Side-chain swaps in a minibinder against an excisionase-family DNA binding protein

The binder covered a largely helical surface of its target, an excisionase-family DNA binding domain protein from Flavobacteriaceae. This surface ran from a long helix, across a leucine-containing patch, to the C-terminus. All structures and binding outcomes below were computed, and none came from an assay.

Target sequence: MSSKIQVQRICEYCKEEFTAKKTTTKYCSHKCNSRHYKEKVKQAKISKSNEETTHKITLEVEKLNVLEFLTPKQVSVLLSCSIKTVYRNIKKGNIKAINFGERTIRVKRSDIDDLFKM

Starting binder, 91 residues: DSEEEEREKREAIERAKRIYNKVKKGDYNSSDEDWQELKRLEQFIEEYLGLPDTPKYRKFFKQLKRAIKSRKNIKEIMFLLMRFMAALMLN

The two are predicted to dock like this:
């Protein structure tokens, strides 16, 4: 008559100790096994979506990097802030701007880099 | 208290500025030490600034954390650092 093997393991999903029949058993129940699989698939989809979004954002920012002068709208896209924030900080003097007239404001791209100088 | 929080925010900005400027000067070589500096910044932000402070910081910090973990191109990291700093500096 073969002996039953009982080993203590930690469930890879719920992280609770359980008794298993094999040293290779990863999950305390079918439910945790299924939940772990579903969570891994969900995380992989989220990770892929995040990578695609980050890549798209990087490409859009790179297009703005080749422009010598930016509109306030383009600054808001580059820095990922509201256009109201851009105008407020131009008024405060935090963002240097060139006013060609009361309705035409441009920001030199290099002046954006100057915001972040030591 | 709030003075300590502001000091920690300034420290995070200064650390990010050092890395950003190193990249702009062309002195960033993607060495293990350069990546450790980025990782130390991530750890400082997570441990001292506290997450989530606001949805805005959470968004930019999550993007930065993922980029550092996956060892993204330093040019992409630089843009994320720029947006992170802008979020802290341009209220």
């Amino acid at each position: 008559m073969s002996s039953k093997i009982q080993v203590q393991r930690i469930c890879e999903y719920c992280k609770e100790e359980f008794t298993a029949k094999k040293t290779t058993t990863k999950y305390c129940s079918h439910k945790c096994n299924s939940r772990h699989y579903k969570e891994k698939v969900k995380q992989a989809k989220i990770s892929k979506s995040n990578e695609e979004t980050t890549h798209k954002i990087t490409l859009e920012v790179e297009k703005l990097n080749v422009l010598e002068f930016l509109t306030p709208k383009q600054v808001s896209v580059l820095l990922s802030c509201s256009i109201k924030t851009v105008y407020r900080n131009i008024k405060k003097g935090n963002i240097k701007a060139i006013n060609f007239g009361e309705r035409t404001i441009r920001v030199k791209r290099s002046d954006i880099d100057d915001l972040f100088k030591m | 208290d709030s003075e300590e929080e502001e000091r920690e925010k300034r420290e995070a900005i200064e650390r990010a500025k050092r890395i950003y400027n190193k990249v702009k000067k062309g002195d960033y070589n993607s060495s293990d030490e350069d990546w450790q500096e980025l990782k130390r910044l991530e750890q400082f932000i997570e441990e001292y600034l506290g997450l989530p402070d606001t949805p805005k910081y959470r968004k930019f910090f999550k993007q930065l954390k993922r980029a550092i973990k996956s060892r993204k191109n330093i040019k992409e990291i630089m843009f994320l650092l720029m947006r992170f700093m802008a979020a802290l500096m341009l209220n």

Each design was made from, and compared with, the best binder up to that point, called the parent sequence.

The first design put phenylalanine in place of Met82 and glutamate in place of Ala86, both in the binder's fourth helix. Met82 had rested against target Leu78, Leu79 and Phe116, and Ala86 against Leu79. This variant was predicted to engage the target far less strongly than the parent sequence did, and no reliable pose emerged. A rigid ring and a charge may have fitted poorly on this hydrophobic patch.

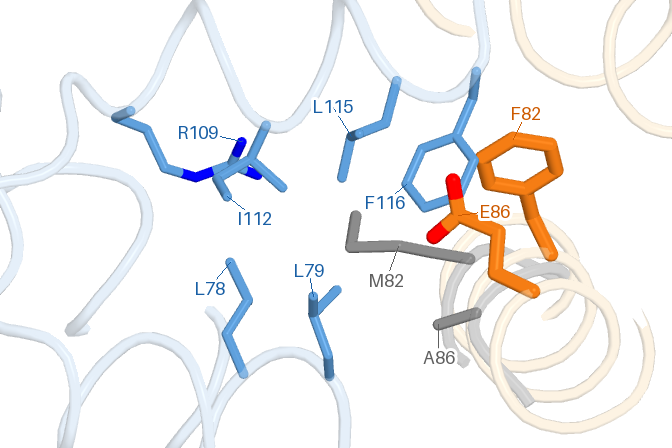
Phe82 and Glu86 are overlaid on the parent pose near target Leu78, Leu79 and Phe116, with old side chains gray, new ones orange and target residues blue. Each close-up shows one of several predicted models, with close polar atoms joined by dashes; the text counts only contacts that most of the models share.

The second design had glutamate in place of Lys17, asparagine in place of Glu76 and glycine in place of Arg83. Lys17, in the first helix, had touched target Phe116 and Met118, while Glu76 had grazed Thr58. Arg83 had hydrogen-bonded to the backbone of target Val77 and Leu78 and lain against Leu79 and Ser80. Carrying these swaps, the binder was predicted to bind far worse, with no dependable placement. Glycine could not replace those bonds and may also have loosened the fourth helix.

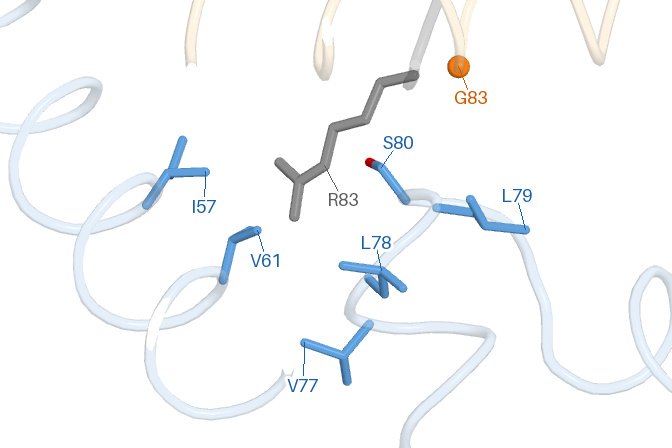
Glycine in place of Arg83 is overlaid on the parent pose by target Val77, Leu78, Leu79 and Ser80.

Next came asparagine in place of Lys59, glutamate in place of Phe60 and glutamine in place of Leu90. In the third helix, Lys59 had made no lasting contact and Phe60 had met target Ser80, while Leu90, in the terminal loop, had met target Asn89. The computed result was a large loss in binding, and the pose was uncertain. Removing two hydrophobic side chains from the interface edge was a possible cause.

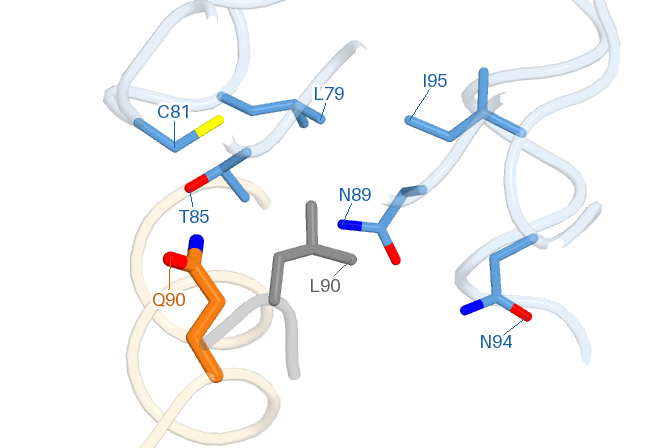
Glutamine in place of Leu90 is shown near target Thr85, Asn89 and Ile95.

The fourth design placed arginine at Lys24, leucine at Met82 and alanine at Arg83. Lys24 had formed a salt bridge with target Asp113, and the other two had shared target Leu78 and Leu79. The variant was predicted to engage far less strongly and found no credible pose. The first two swaps were chemically mild, which cast suspicion on alanine's inability to reach the target backbone.

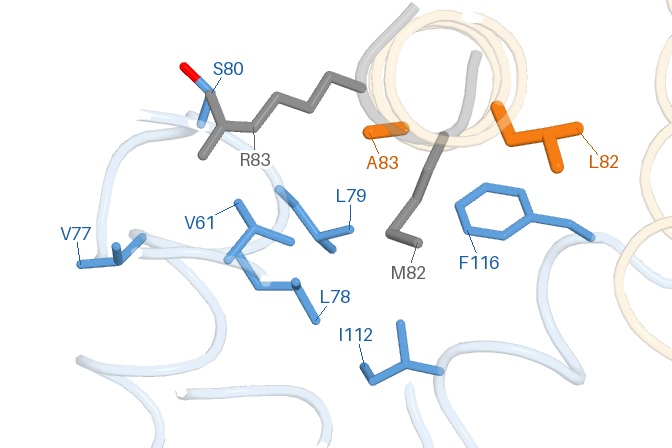
Ala83 and Leu82 are overlaid on the parent pose near target Leu78, Leu79 and Phe116.

Isoleucine in place of Lys17, glutamine in place of Phe60 and methionine in place of Arg83 followed, altering contacts with the target's C-terminus, Ser80 and the Val77–Leu78 backbone, respectively. With these, the binder was expected to bind far worse and could not be placed reliably. Methionine is long but donates no side-chain hydrogen bond, hinting that length alone was insufficient at position 83.

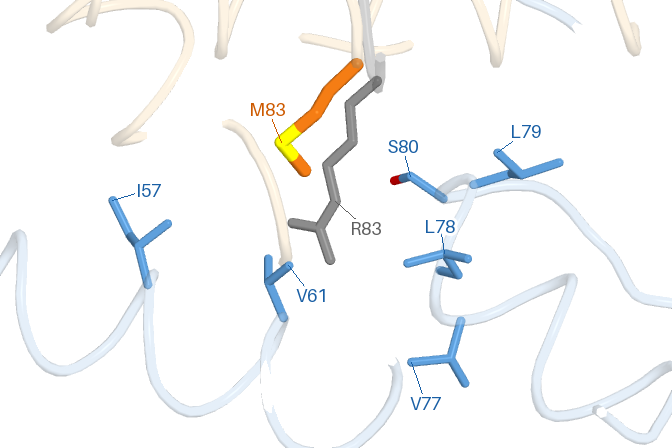
Methionine in place of Arg83 is shown beside target Val77, Leu78, Leu79 and Ser80.

The sixth design paired alanine in place of Arg83, the donor to the target backbone, with threonine in place of Met89, which had leaned on target Phe116. Predicted binding showed a large loss, without a trustworthy pose. Both side chains became shorter, plausibly leaving gaps in the interface.

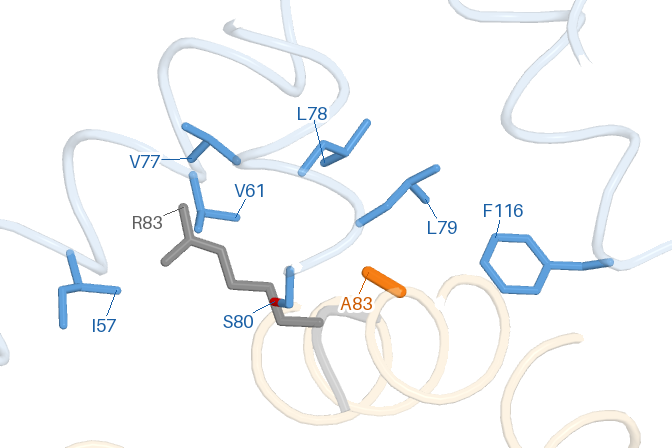
Alanine in place of Arg83 is shown with target Leu78, Leu79, Ser80 and Phe116.

The seventh design had lysine in place of Met82 and isoleucine in place of Met85. Both methionines had touched target Phe116, and Met82 also the two leucines. The variant was predicted to engage less strongly than the parent sequence did. Both new residues met Phe116, but Lys82 left the leucines, and binder Tyr20 and Lys24 lost their bonds to target Asp113. New hydrogen bonds to target Leu115 and Ser80 apparently did not make up for these losses.

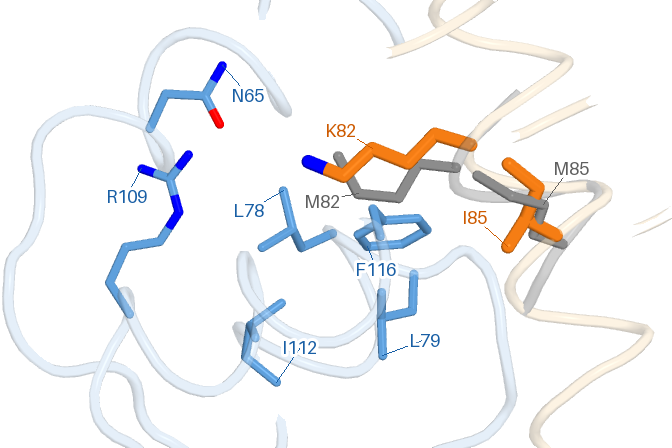
Lys82 and Ile85 are shown near target Leu78, Leu79 and Phe116.

The eighth design introduced isoleucine in place of Tyr20, tryptophan in place of Asn21 and tyrosine in place of Lys59. Tyr20 had hydrogen-bonded to target Asp113 and touched Phe116, Asn21 had bonded to the Phe116 backbone, and Lys59 had lacked a stable partner. Carrying these, the binder was predicted to bind worse. Ile20 still met Phe116, but Trp21 only brushed target Lys117 and Met118, and Tyr59 only brushed Thr53 and Ile57. Binder Met82 also lost the leucines, and Met89 lost Phe116. Trading hydrogen bonds for glancing contacts probably left the binder less well seated.

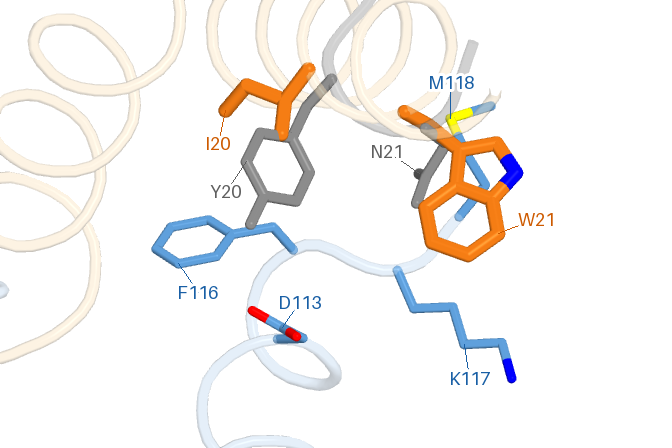
Ile20 and Trp21 are shown by target Asp113, Phe116, Lys117 and Met118.

Leucine in place of Phe60, glycine in place of Leu90 and leucine in place of Asn91 came next. The old residues had contacted target Ser80, Asn89 and Arg88, respectively, Asn91 through a backbone hydrogen bond. The modelled outcome was a loss in binding. Leu60 and Gly90 held no lasting contacts, although Leu91 took over Asn89 and binder Lys56 bonded to the target's Ser80 backbone. Thinner packing and a more flexible tail may have outweighed these additions.

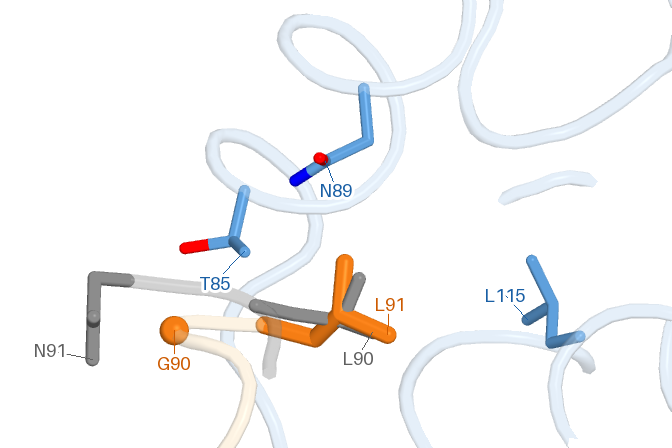
Leu91 and Gly90 are shown near target Thr85 and Asn89, with the parent binder overlaid on the new pose.

The tenth design put threonine in place of Lys17, methionine in place of Arg66 and asparagine in place of Arg83. These had touched the target's C-terminus, Asn50 and the stretch from Val77 to Ser80, respectively. The variant was predicted to engage far less strongly, and its position was unresolved. Asparagine can donate hydrogen bonds but may have been too short to do so here.

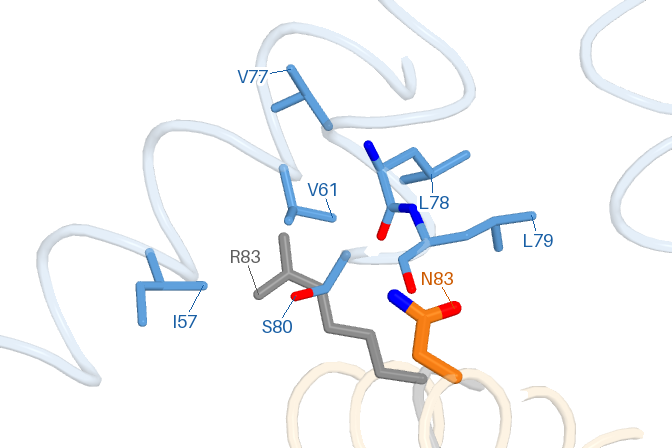
Asparagine in place of Arg83 is overlaid on the parent pose near target Val77, Leu78 and Leu79.

The next design had tryptophan in place of Met82 and isoleucine in place of Met89, both neighbors of target Phe116. With this pair, the binder was expected to bind far worse and had no convincing pose. A bulky ring and a branched side chain probably conformed to the patch less readily than flexible methionines.

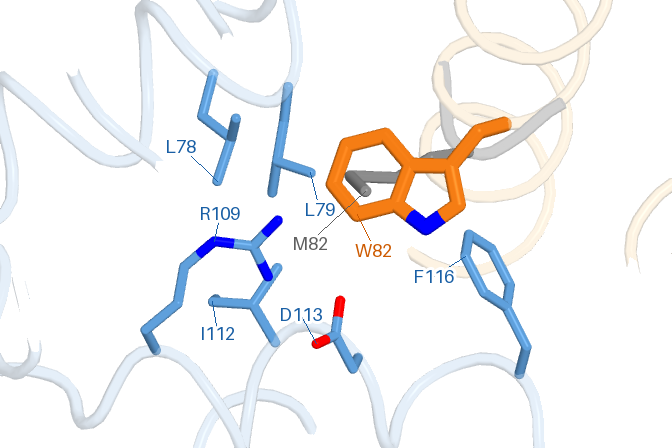
Tryptophan in place of Met82 is shown among target Leu78, Leu79, Ile112 and Phe116.

The twelfth design combined leucine in place of Phe79, phenylalanine in place of Met82 and tryptophan in place of Arg83. Phe79 had lain on Val61, Glu62 and Asn65 of the target's long helix, and the others on the leucine patch. Computed binding showed a large loss, with no reliable arrangement. Adjacent rings at 82 and 83 may have crowded the patch.

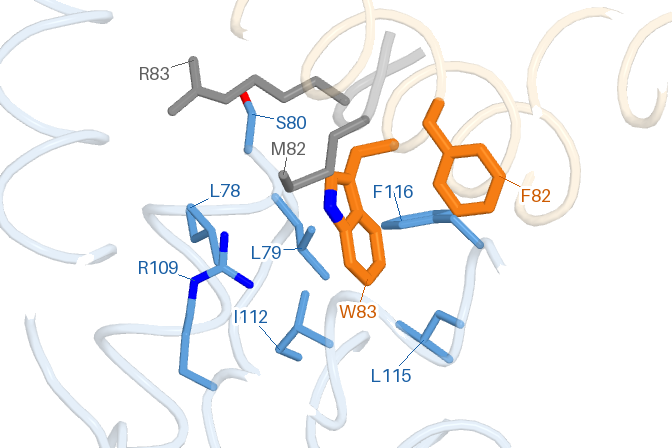
Trp83 and Phe82 are overlaid on the parent pose near target Leu78, Leu79, Ser80 and Phe116.

Arginine was then placed at both Asn21, which had bonded to the target's Phe116 backbone, and Phe60, which had rested on target Ser80. The variant was predicted to engage far less strongly. Arg21 only skimmed Phe116 and Lys117, whereas Arg60 kept Ser80 and bonded to its backbone, and binder Lys17 bonded to the target's Met118 backbone. Losing the Asn21 bond may have mattered, but the contacts did not explain so large a drop.

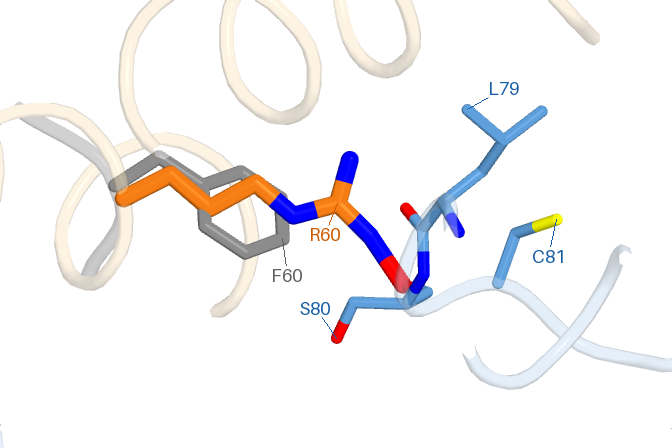
Arginine in place of Phe60 is shown by target Leu79, Ser80 and Cys81.

The fourteenth design had phenylalanine in place of both Tyr20 and Asn21, and tyrosine in place of Arg83. The old side chains had hydrogen-bonded to target Asp113, Phe116 and the Val77–Leu78 backbone, respectively. Carrying these rings, the binder was predicted to bind far worse, without a settled pose. Phenylalanine cannot form such bonds, and tyrosine probably held its hydroxyl in an unsuitable place.

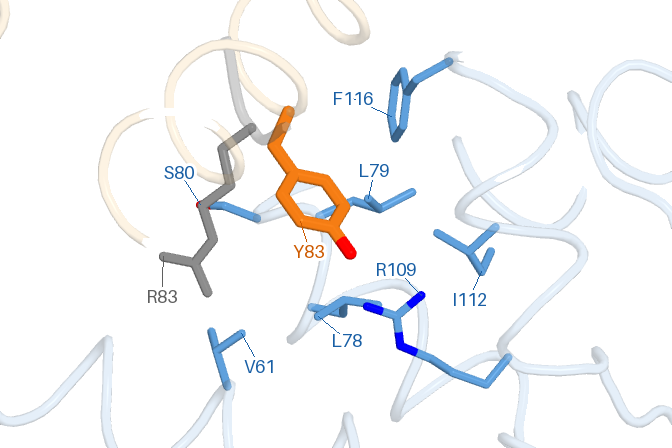
Tyrosine in place of Arg83 is overlaid on the parent pose near target Leu78, Leu79 and Ser80.

The fifteenth design put asparagine in place of Arg66, lysine in place of Ser70 and glutamine in place of Arg83. Arg66 had touched target Asn50, Ser70 had no regular partner, and Arg83 had bonded to the Val77–Leu78 backbone. The predicted result was a gain in binding, and all three swaps entered the parent sequence. Asn66 and Lys70 made no persistent contacts. Gln83 kept the Leu78 bond and the packing on Leu79 and Ser80, while binder Lys56 gained a bond to the Ser80 backbone. Glutamine plausibly supplied reach and a donor without placing a charge by the leucines, though its contribution was not isolated.

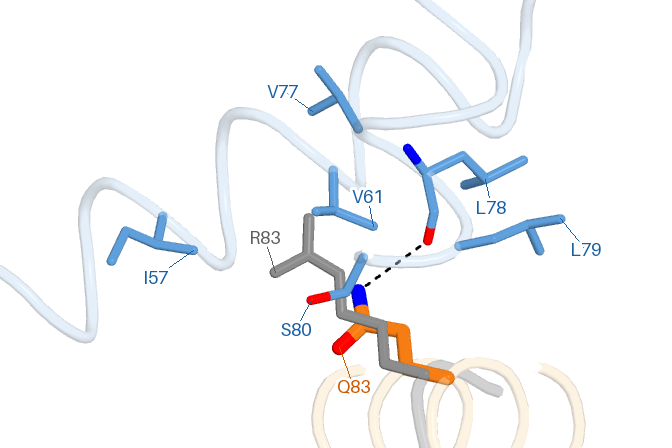
Glutamine in place of Arg83 is shown beside target Val77, Leu78, Leu79 and Ser80.

The following design had leucine in place of Tyr20, lysine in place of Met82 and asparagine in place of Gln83. Tyr20 had touched target Phe116, Met82 the leucines and Phe116, and Gln83 had bonded to Leu78. The variant was predicted to engage far less strongly than the new parent sequence did, and no dependable pose emerged. A charge on the hydrophobic patch and a shortened donor were both plausible causes.

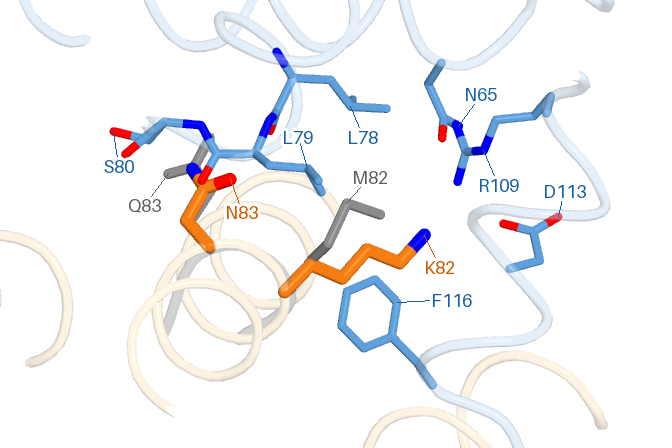
Lys82 and Asn83 are overlaid on the parent pose near target Leu78, Leu79 and Phe116.

The seventeenth design introduced glutamine in place of Phe79, phenylalanine in place of Met82 and leucine in place of Met89. Phe79 had covered target Val61, Glu62 and Asn65, and both methionines had met Phe116. With these swaps, the binder was expected to bind far worse. Gln79 retained only Val61, although Phe82 kept the methionine's partners and added Ile112, and Leu89 kept Phe116. Binder Tyr20 and Asn21 both lost Phe116. Reduced coverage of the long helix and a shifted first helix were possible explanations.

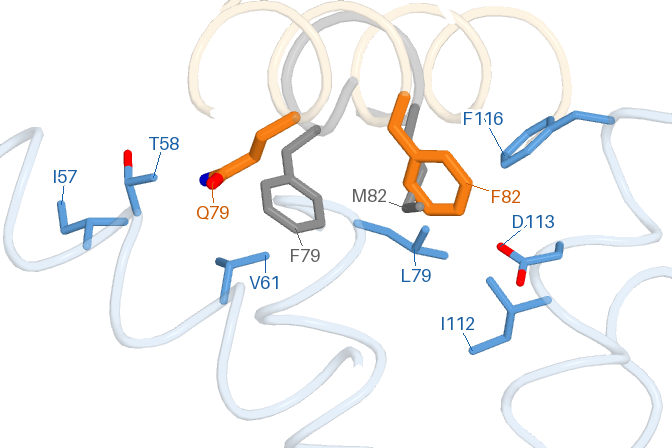
Phe82 and Gln79 are shown with target Val61, Leu79, Ile112 and Phe116.

The eighteenth design put leucine in place of Lys59, which had grazed target Ile57, and tyrosine in place of Phe79, which had lain on Val61, Glu62 and Asn65. Modelled binding showed a gain, and both swaps were carried forward. Leu59 settled against target Asn50, while Tyr79 covered Thr58, Val61 and Glu62 and hydrogen-bonded to Asn65. Binder Gln63, Glu76 and Lys56 added contacts with target Asn50, Thr54 and Ser80, respectively. A ring with a polar tip seemed to suit this partly polar helix, but neither swap was tested alone.

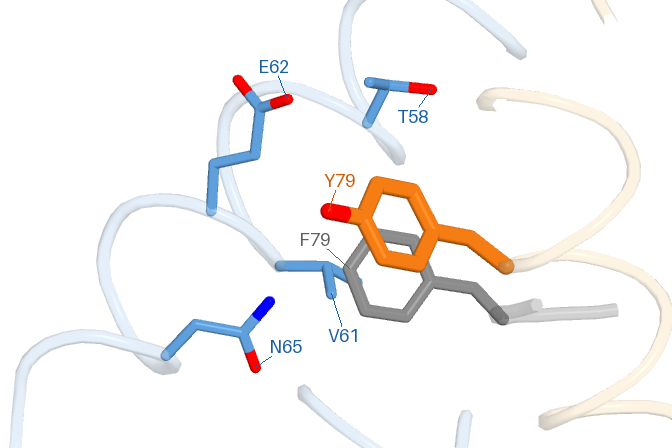
Tyrosine in place of Phe79 is shown against target Thr58, Val61, Glu62 and Asn65.

The nineteenth design had glutamate in place of Arg18 and arginine in place of Lys70, which had lightly touched target Met118 and Glu51, respectively. The variant was predicted to engage far less strongly than the parent sequence did. Glu18 lay against Met118 and Arg70 formed a salt bridge with Glu51, but binder Leu59 and Gln63 lost target Asn50, and Lys56 lost a bond to Ser80. The new bridge may have drawn the third helix away from more useful contacts.

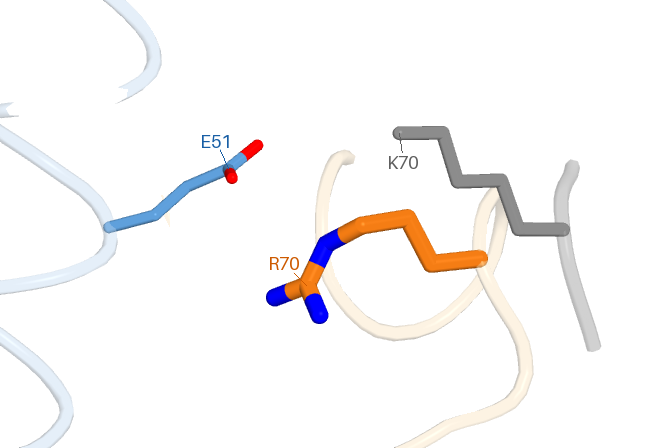
Arginine in place of Lys70 is shown with target Glu51.

The best design overall was the eighteenth, carrying Leu59, Asn66, Lys70, Tyr79 and Gln83. It had a confidently modelled interface and was predicted to bind far better than the starting binder.

Final binder sequence: DSEEEEREKREAIERAKRIYNKVKKGDYNSSDEDWQELKRLEQFIEEYLGLPDTPKYRLFFKQLKNAIKKRKNIKEIMYLLMQFMAALMLN

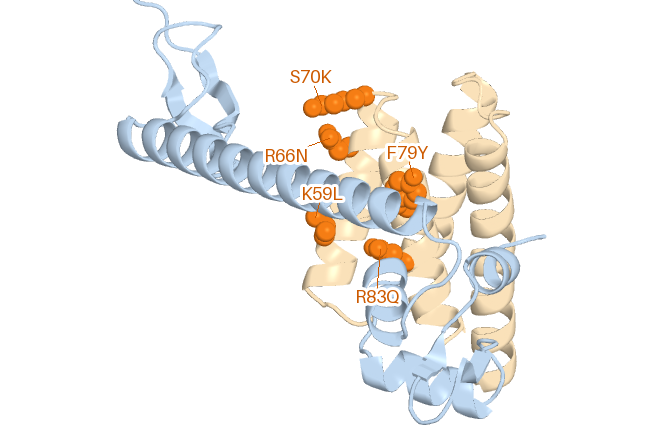
The final complex is shown with the target pale blue, the binder pale orange and the side chains that differ from the start as orange spheres.

Because swaps always came in groups, preferences at single positions remained inferences. The predictions favored flexible hydrophobic cover for target Leu78, Leu79 and Phe116, supplied by binder Met82, Met85 and Met89 with a small Ala86. At binder position 83 they favored a long, flexible hydrogen-bond donor to the target's Leu78 backbone, with glutamine in the best design. Against the target's long helix they favored tyrosine at 79, reaching Asn65, together with leucine at 59. They also favored retaining binder Lys17, Tyr20, Asn21 and Lys24 around the target's C-terminus and Asp113, along with Phe60 and Leu90 at the periphery.

The predictions disfavored designs with short, nonpolar or aromatic residues at 83, rings or charge at 82, leucine or glutamine at 79, or bulky replacements for Asn21. They also argued against adding an outlying salt bridge at the expense of established contacts.